Designing a nanobody against a Pseudomonas anti-sigma factor antagonist

The binder, a nanobody, covers the N-terminal strands of a Pseudomonas anti-sigma factor antagonist, along with nearby loops and a helix. This surface mixes hydrophobic side chains, exposed backbone and acidic residues.

Target sequence: MSPMTYFLNDALVVNLDGELDAKSVHDLRPCFEELADAGKSVVLDMSEVSFIDSSGIGAIVFLYKRLVARQFSVSVIGLRPQPRELFMMLRINKTIACHDNLKAFLGRQAHKVAV

Starting nanobody: EVQLVESGGGLVQTGGSLRLSCTASGSTFSSYSYGWYRQVPGTQYELVAGINSNGKALYEDSVKGRFTISRDNAKNTLYLQMNSLKPEDTGMYYCAGPKTRYILLSWGQGTQVTVSS

Predicted structure:
């Protein structure tokens, strides 16, 4: 399945869906290689992702390490119950920023400056 | 590398409709994702709608139910049907296509949409 990637502000937003398992990660690898080389921070929209396993986590960590090495960030939005629980269990949420939705990602940075 | 030409913009009253078209010059239009962006003067670009090669569409929340993105692969043409237009929809609308296989960073020159009260 082909993810949809679009540009917003300084970042690339990647709309993922379905299950992030070994099969889908294999299909996503060319996209993640492009994202790692794009020279932009990345937001992974997981609001339509129902399931993630260790292969899916490994793909996200790969992208994170590649982007951080080049001074870019990875954020995740819209974690559903199963992916959220796995992120928390593996403490991925302590390393990769997680927000409820795209507006929360964009708005919290702007509103915080106003104080 | 892809060349994109938008058309169909104009002046319309609140509640009206417009259909934007974008013709892509390229050999493999059917294999790529495309989208529509807009810019209200003095603001940043925002994605209005996107459509992948399988026909799956994504919409910005404020246009859901009012706008419809579609593609005609035989004509290498992307469409945006805009219904129930509001003054907030006023802006320059850009067709976006692939710079790389997955990343929409190639843009047309834009077409102006103005919605009057």

All structures and binding outcomes here come from computation, not measurement. Numbering runs sequentially along each chain, not by an antibody scheme. Every replacement is in the binder, and each variant is compared with the template, the best design so far.

1. Does the Ser33Asn variant retain less affinity for the target than the template? Prediction: No, it retains about the same. In CDR1, Ser33 has no steady contact, whereas Asn hydrogen-bonds to target Ser2 and the Pro3 backbone and rests against Met4. These contacts bring no evident benefit, so Ser stays.

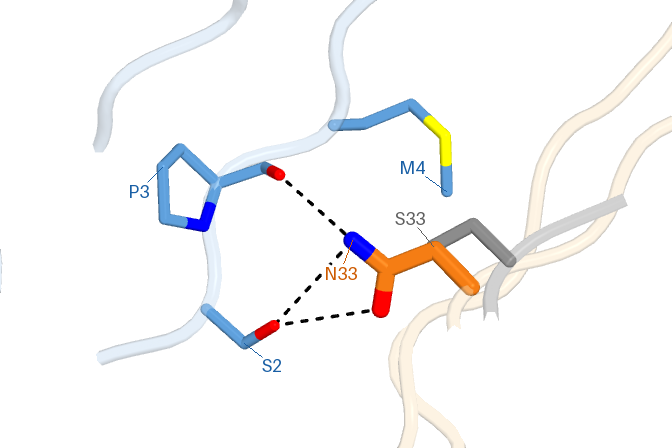
Ser33Asn, with the old side chain gray, the new one orange, and target Ser2, Pro3 and Met4 blue. These views use one predicted model apiece and draw its polar contacts as dashes; only those that persist from model to model count as bonds in the text.

2. Does Asn52Leu sacrifice binding strength? Prediction: Yes, strength is sacrificed. Asn52 in CDR2 only grazes target Ser2 and Met4, and the Leu variant cannot be placed reliably. A purely hydrophobic side chain may suit this partly polar spot poorly.

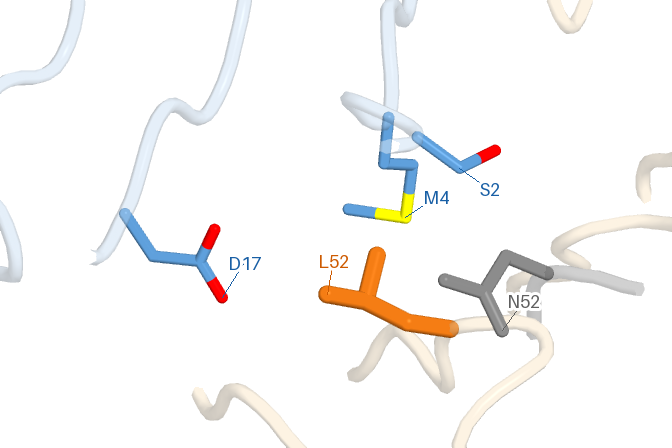
Asn52Leu beside target Ser2, Met4 and Asp17.

3. Is Leu58Val with Ile103Val favourable or unfavourable for binding? Prediction: Unfavourable. Leu58 in CDR2 lies against target Met4, Tyr6 and Asn15, and Ile103 in CDR3 against target Leu12 and Glu34. The variant's placement is uncertain. Shorter side chains may loosen the packing, but neither replacement can be blamed alone.

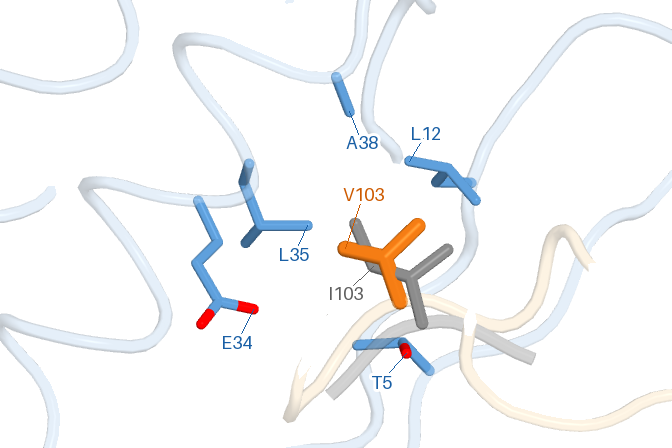
Ile103Val among target Thr5, Leu12, Glu34 and Leu35.

4. Would Gly50Ser make the binder better? Prediction: Probably not; it looks worse. Gly50 in CDR2 just brushes target Met4, and with Ser no dependable binding arrangement emerges. There may be little room for a side chain.

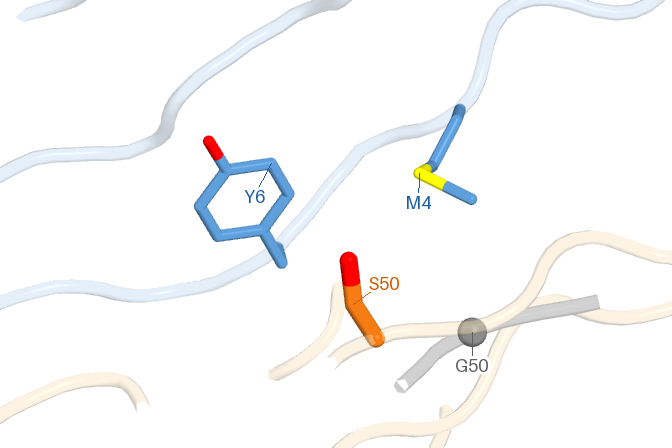
Gly50Ser near target Met4 and Tyr6.

5. Does the Thr100Gly variant retain less affinity than the template? Prediction: No, it holds more. This CDR3 position gives up its hydrogen bond to target Glu34, but binder Ile103 gains packing against target Thr5 and Leu35. Glycine may let the loop settle more snugly. This variant becomes the template.

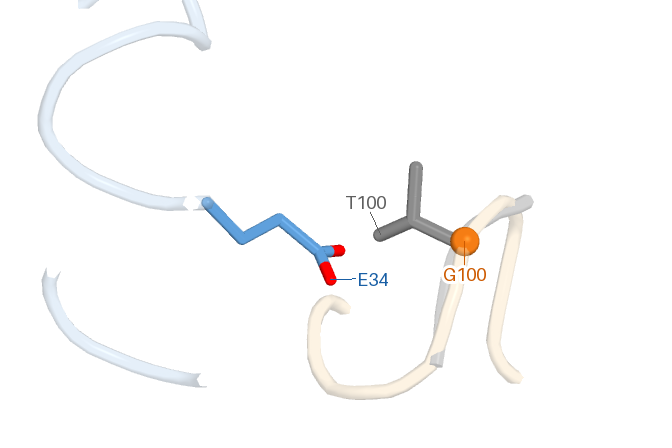
Thr100Gly beside target Glu34.

6. Does Gly100Val sacrifice binding strength? Prediction: Yes, a great deal. Gly100 only skims target Glu34, yet the Val variant has no reliable placement. Val branches close to the backbone, as Thr does, and may restrict the loop without offering Thr's hydrogen bond.

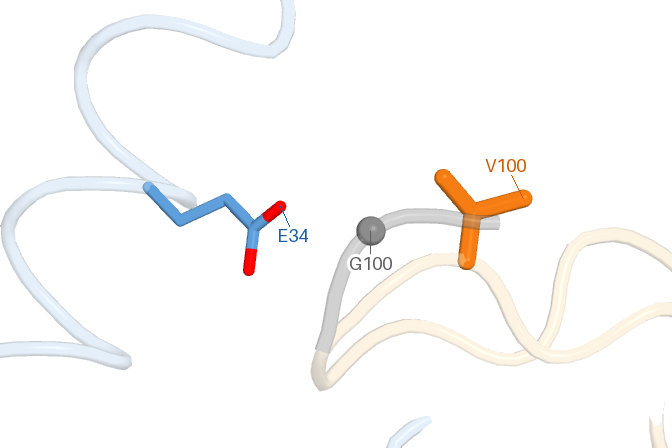
Gly100Val beside target Glu34.

7. Is Tyr102Met favourable or unfavourable for binding? Prediction: Neither; it looks neutral. Tyr102 in CDR3 covers target Pro30, Cys31 and Glu34, its backbone hydrogen-bonding to Glu34. Met instead meets target Pro3, Thr5, Cys31 and Leu35. Contacts elsewhere are both gained and lost, apparently an even trade, and Tyr stays.

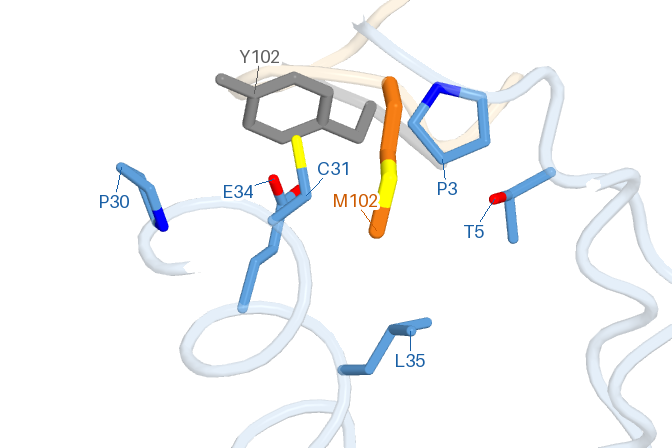
Tyr102Met among target Pro3, Thr5, Pro30, Cys31, Glu34 and Leu35.

8. Would Asn52Lys make the binder better? Prediction: Probably, yes. In the template, Asn52 hydrogen-bonds to the target's Ser2 backbone. Lys keeps that bond, lies along target Ser2, Met4 and Asn15, hydrogen-bonds to Asn15 and forms a salt bridge with Asp17. Binder Tyr102 also gains a backbone bond with target Thr5. Lysine's reach and charge seem to outweigh the losses, which include binder Lys56's bridge to target Asp17. Lys52 joins the template.

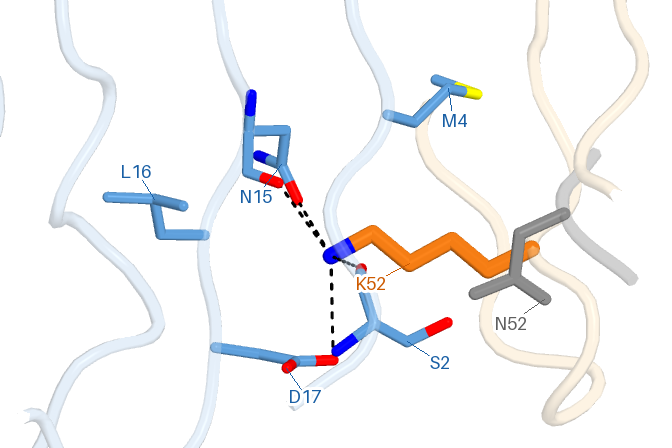
Asn52Lys with target Ser2, Met4, Asn15 and Asp17.

9. Does the Tyr102Asn variant retain less affinity than the template? Prediction: Yes, far less. Tyr102 nestles against target Pro3, Pro30, Cys31 and Glu34, while the Asn variant finds no convincing fit. Since Met is tolerated, the site probably needs hydrophobic bulk more than an aromatic ring.

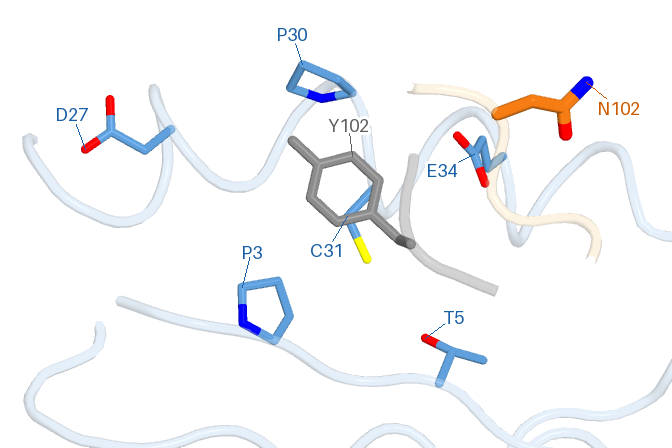
Tyr102Asn laid onto the template's pose, near target Pro3, Pro30, Cys31 and Glu34.

10. Does Gly50Arg sacrifice binding strength? Prediction: Yes, severely. Glycine's light touch on target Met4 gives way to an uncertain complex. With Ser harmful and the larger Arg more so, crowding is a likely cause.

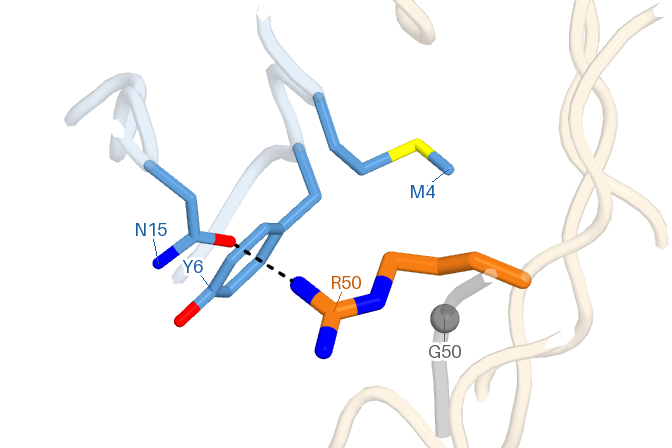
Gly50Arg near target Met4, Tyr6 and Asn15.

11. Is Leu58Asp with Tyr102Asp favourable or unfavourable for binding? Prediction: Strongly unfavourable. Binder Leu58 leans on target Met4 and Asn15, and binder Tyr102 spans the target's N-terminal segment and helix. The variant cannot be positioned with confidence. Trading hydrophobic packing for negative charge probably suits this acidic surface badly, though each replacement's share is unknown.

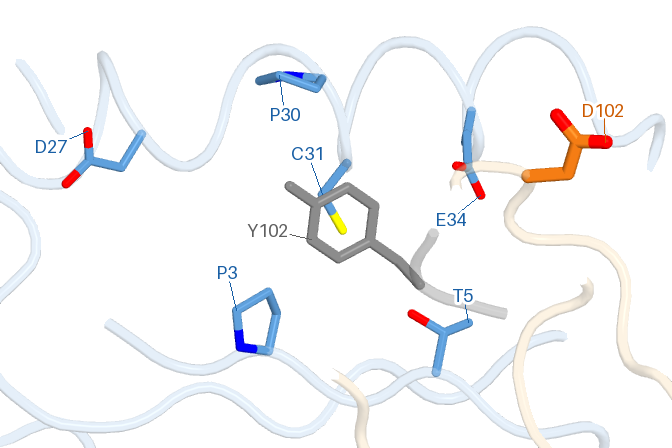
Tyr102Asp laid onto the template's pose, near target Pro3, Asp27, Pro30 and Glu34.

12. Would Lys56Ile make the binder better? Prediction: Probably not; it looks far worse. Lys56 in CDR2 lies against target Glu48 and forms a salt bridge with it. Uncharged Ile cannot make that bridge, which may explain why the variant lacks a dependable placement.

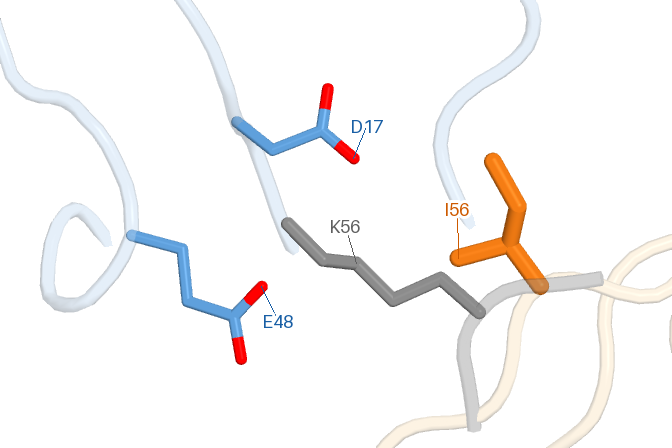
Lys56Ile near target Asp17 and Glu48.

13. Does the Gly100Leu variant retain less affinity than the template? Prediction: Yes, much less. Gly100 scarcely meets target Glu34, and Leu leaves the binding arrangement unresolved. Thr, Val and Leu all trail Gly, suggesting that the loop needs space or flexibility here.

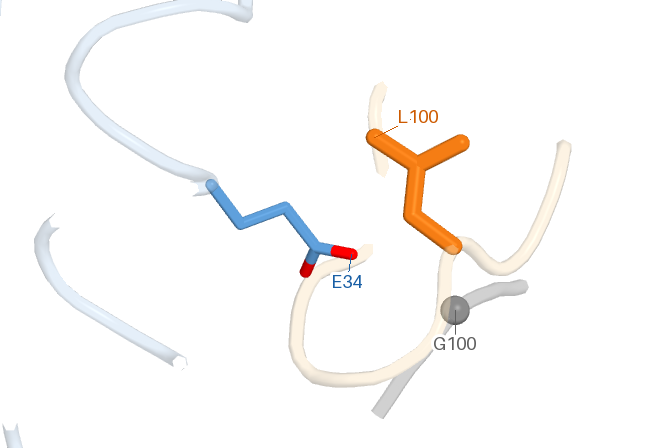
Gly100Leu beside target Glu34.

14. Does Ser33Asn with Leu105Gly sacrifice binding strength? Prediction: No, strength improves. Asn33 keeps serine's current contact with target Met4 and adds a hydrogen bond to the Pro3 backbone. In CDR3, Gly105 largely releases target Phe7, which binder Ile103 now contacts, and binder Lys56 regains its bridge to target Asp17. The earlier neutral result for Ser33Asn points toward Leu105Gly, but that replacement is untested alone. Both enter the template.

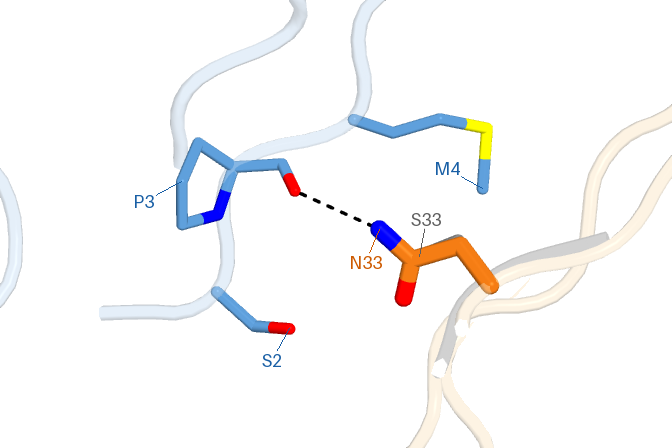
Ser33Asn with target Ser2, Pro3 and Met4.

15. Is Ala57Thr favourable or unfavourable for binding? Prediction: Neither; it looks neutral. At this CDR2 position, neither side chain makes steady contact with the target, which fits the lack of effect. Ala stays.

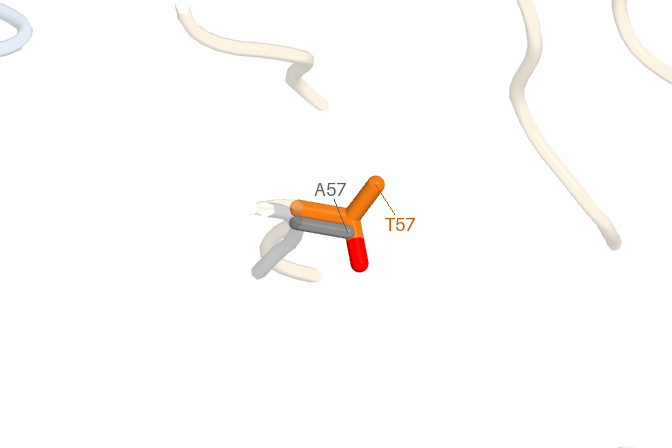
Ala57Thr, with no target residue close enough to be drawn.

16. Would Asn33Ala make the binder better? Prediction: Probably not; it looks unchanged. Ala loses the hydrogen bond to the target's Pro3 backbone but still touches Met4, so that bond seems to contribute little. The template keeps Asn.

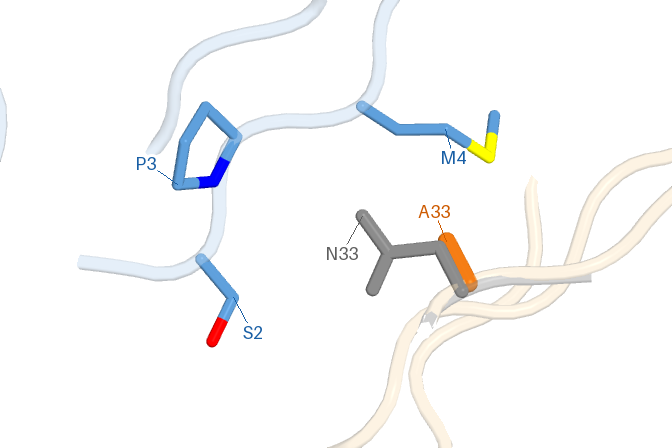
Asn33Ala with target Ser2, Pro3 and Met4.

17. Does the Asn33Ile variant retain less affinity than the template? Prediction: Yes, it retains less. Like Ala, Ile keeps contact with target Met4 and loses the bond to Pro3, while binder Tyr102 gains a hydrogen bond to target Thr5. These contacts do not explain the decline; the branched side chain may fit awkwardly.

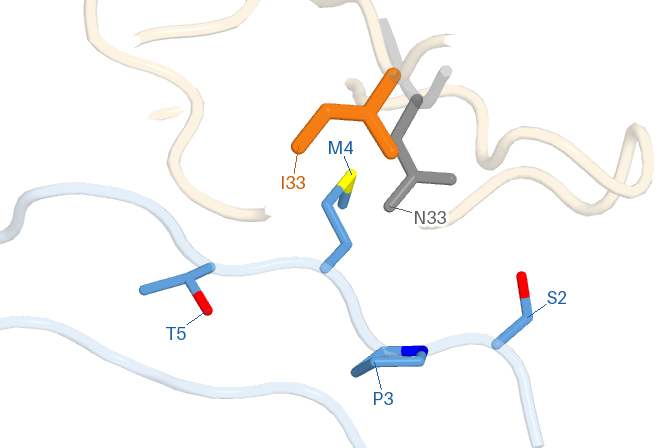
Asn33Ile with target Ser2, Pro3, Met4 and Thr5.

18. Does Leu58Phe sacrifice binding strength? Prediction: Yes, strength is sacrificed. Phe keeps leucine's contacts with target Met4 and Asn15 and adds Tyr6, so lost packing is not the explanation. The rigid ring may simply match the surface less well.

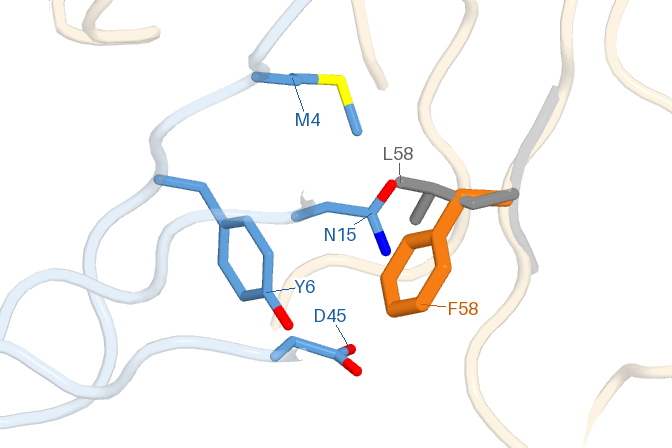
Leu58Phe near target Met4, Tyr6, Asn15 and Asp45.

The best design overall is variant 14, which carries Ser33Asn, Asn52Lys, Thr100Gly and Leu105Gly. It is predicted to bind far better than the starting nanobody, and its interface is modelled with confidence.

Final nanobody: EVQLVESGGGLVQTGGSLRLSCTASGSTFSSYNYGWYRQVPGTQYELVAGIKSNGKALYEDSVKGRFTISRDNAKNTLYLQMNSLKPEDTGMYYCAGPKGRYILGSWGQGTQVTVSS

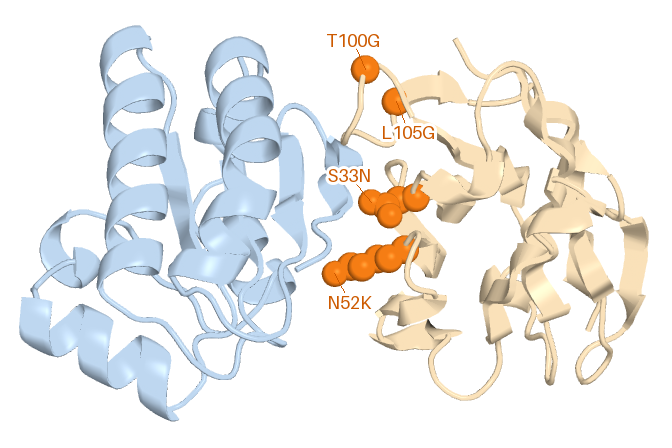
The whole final complex, with the target pale blue, the binder pale orange and the side chains that differ from the start as orange spheres.

What does this target want from a binder? In CDR2, the predictions favour long, positively charged side chains: Lys52 reaches target Asn15 and Asp17, and Lys56 bridges to target Asp17 and Glu48. Nearby, they favour Gly at binder position 50 and Leu at 58, both facing target Met4.

In CDR3, they favour Gly100 and a bulky, largely hydrophobic residue at 102, either Tyr or Met. Binder Ile103 sits against target Thr5, Phe7, Leu12 and Glu34, while the backbones of binder Tyr102 and Leu104 pair with target Thr5. Gly105 is favoured at least alongside the change at binder position 33, where Ser, Asn and Ala all look acceptable. Framework Tyr37 and Leu47 cover the target's Tyr6 and Phe7 stretch, though neither is tested.

The predictions argue against adding a side chain at binder positions 50 or 100, placing hydrophobic residues at 52 or 56, putting a small polar residue at 102, or using Ile at 33 or Phe at 58. Extra contacts alone do not ensure better predicted binding.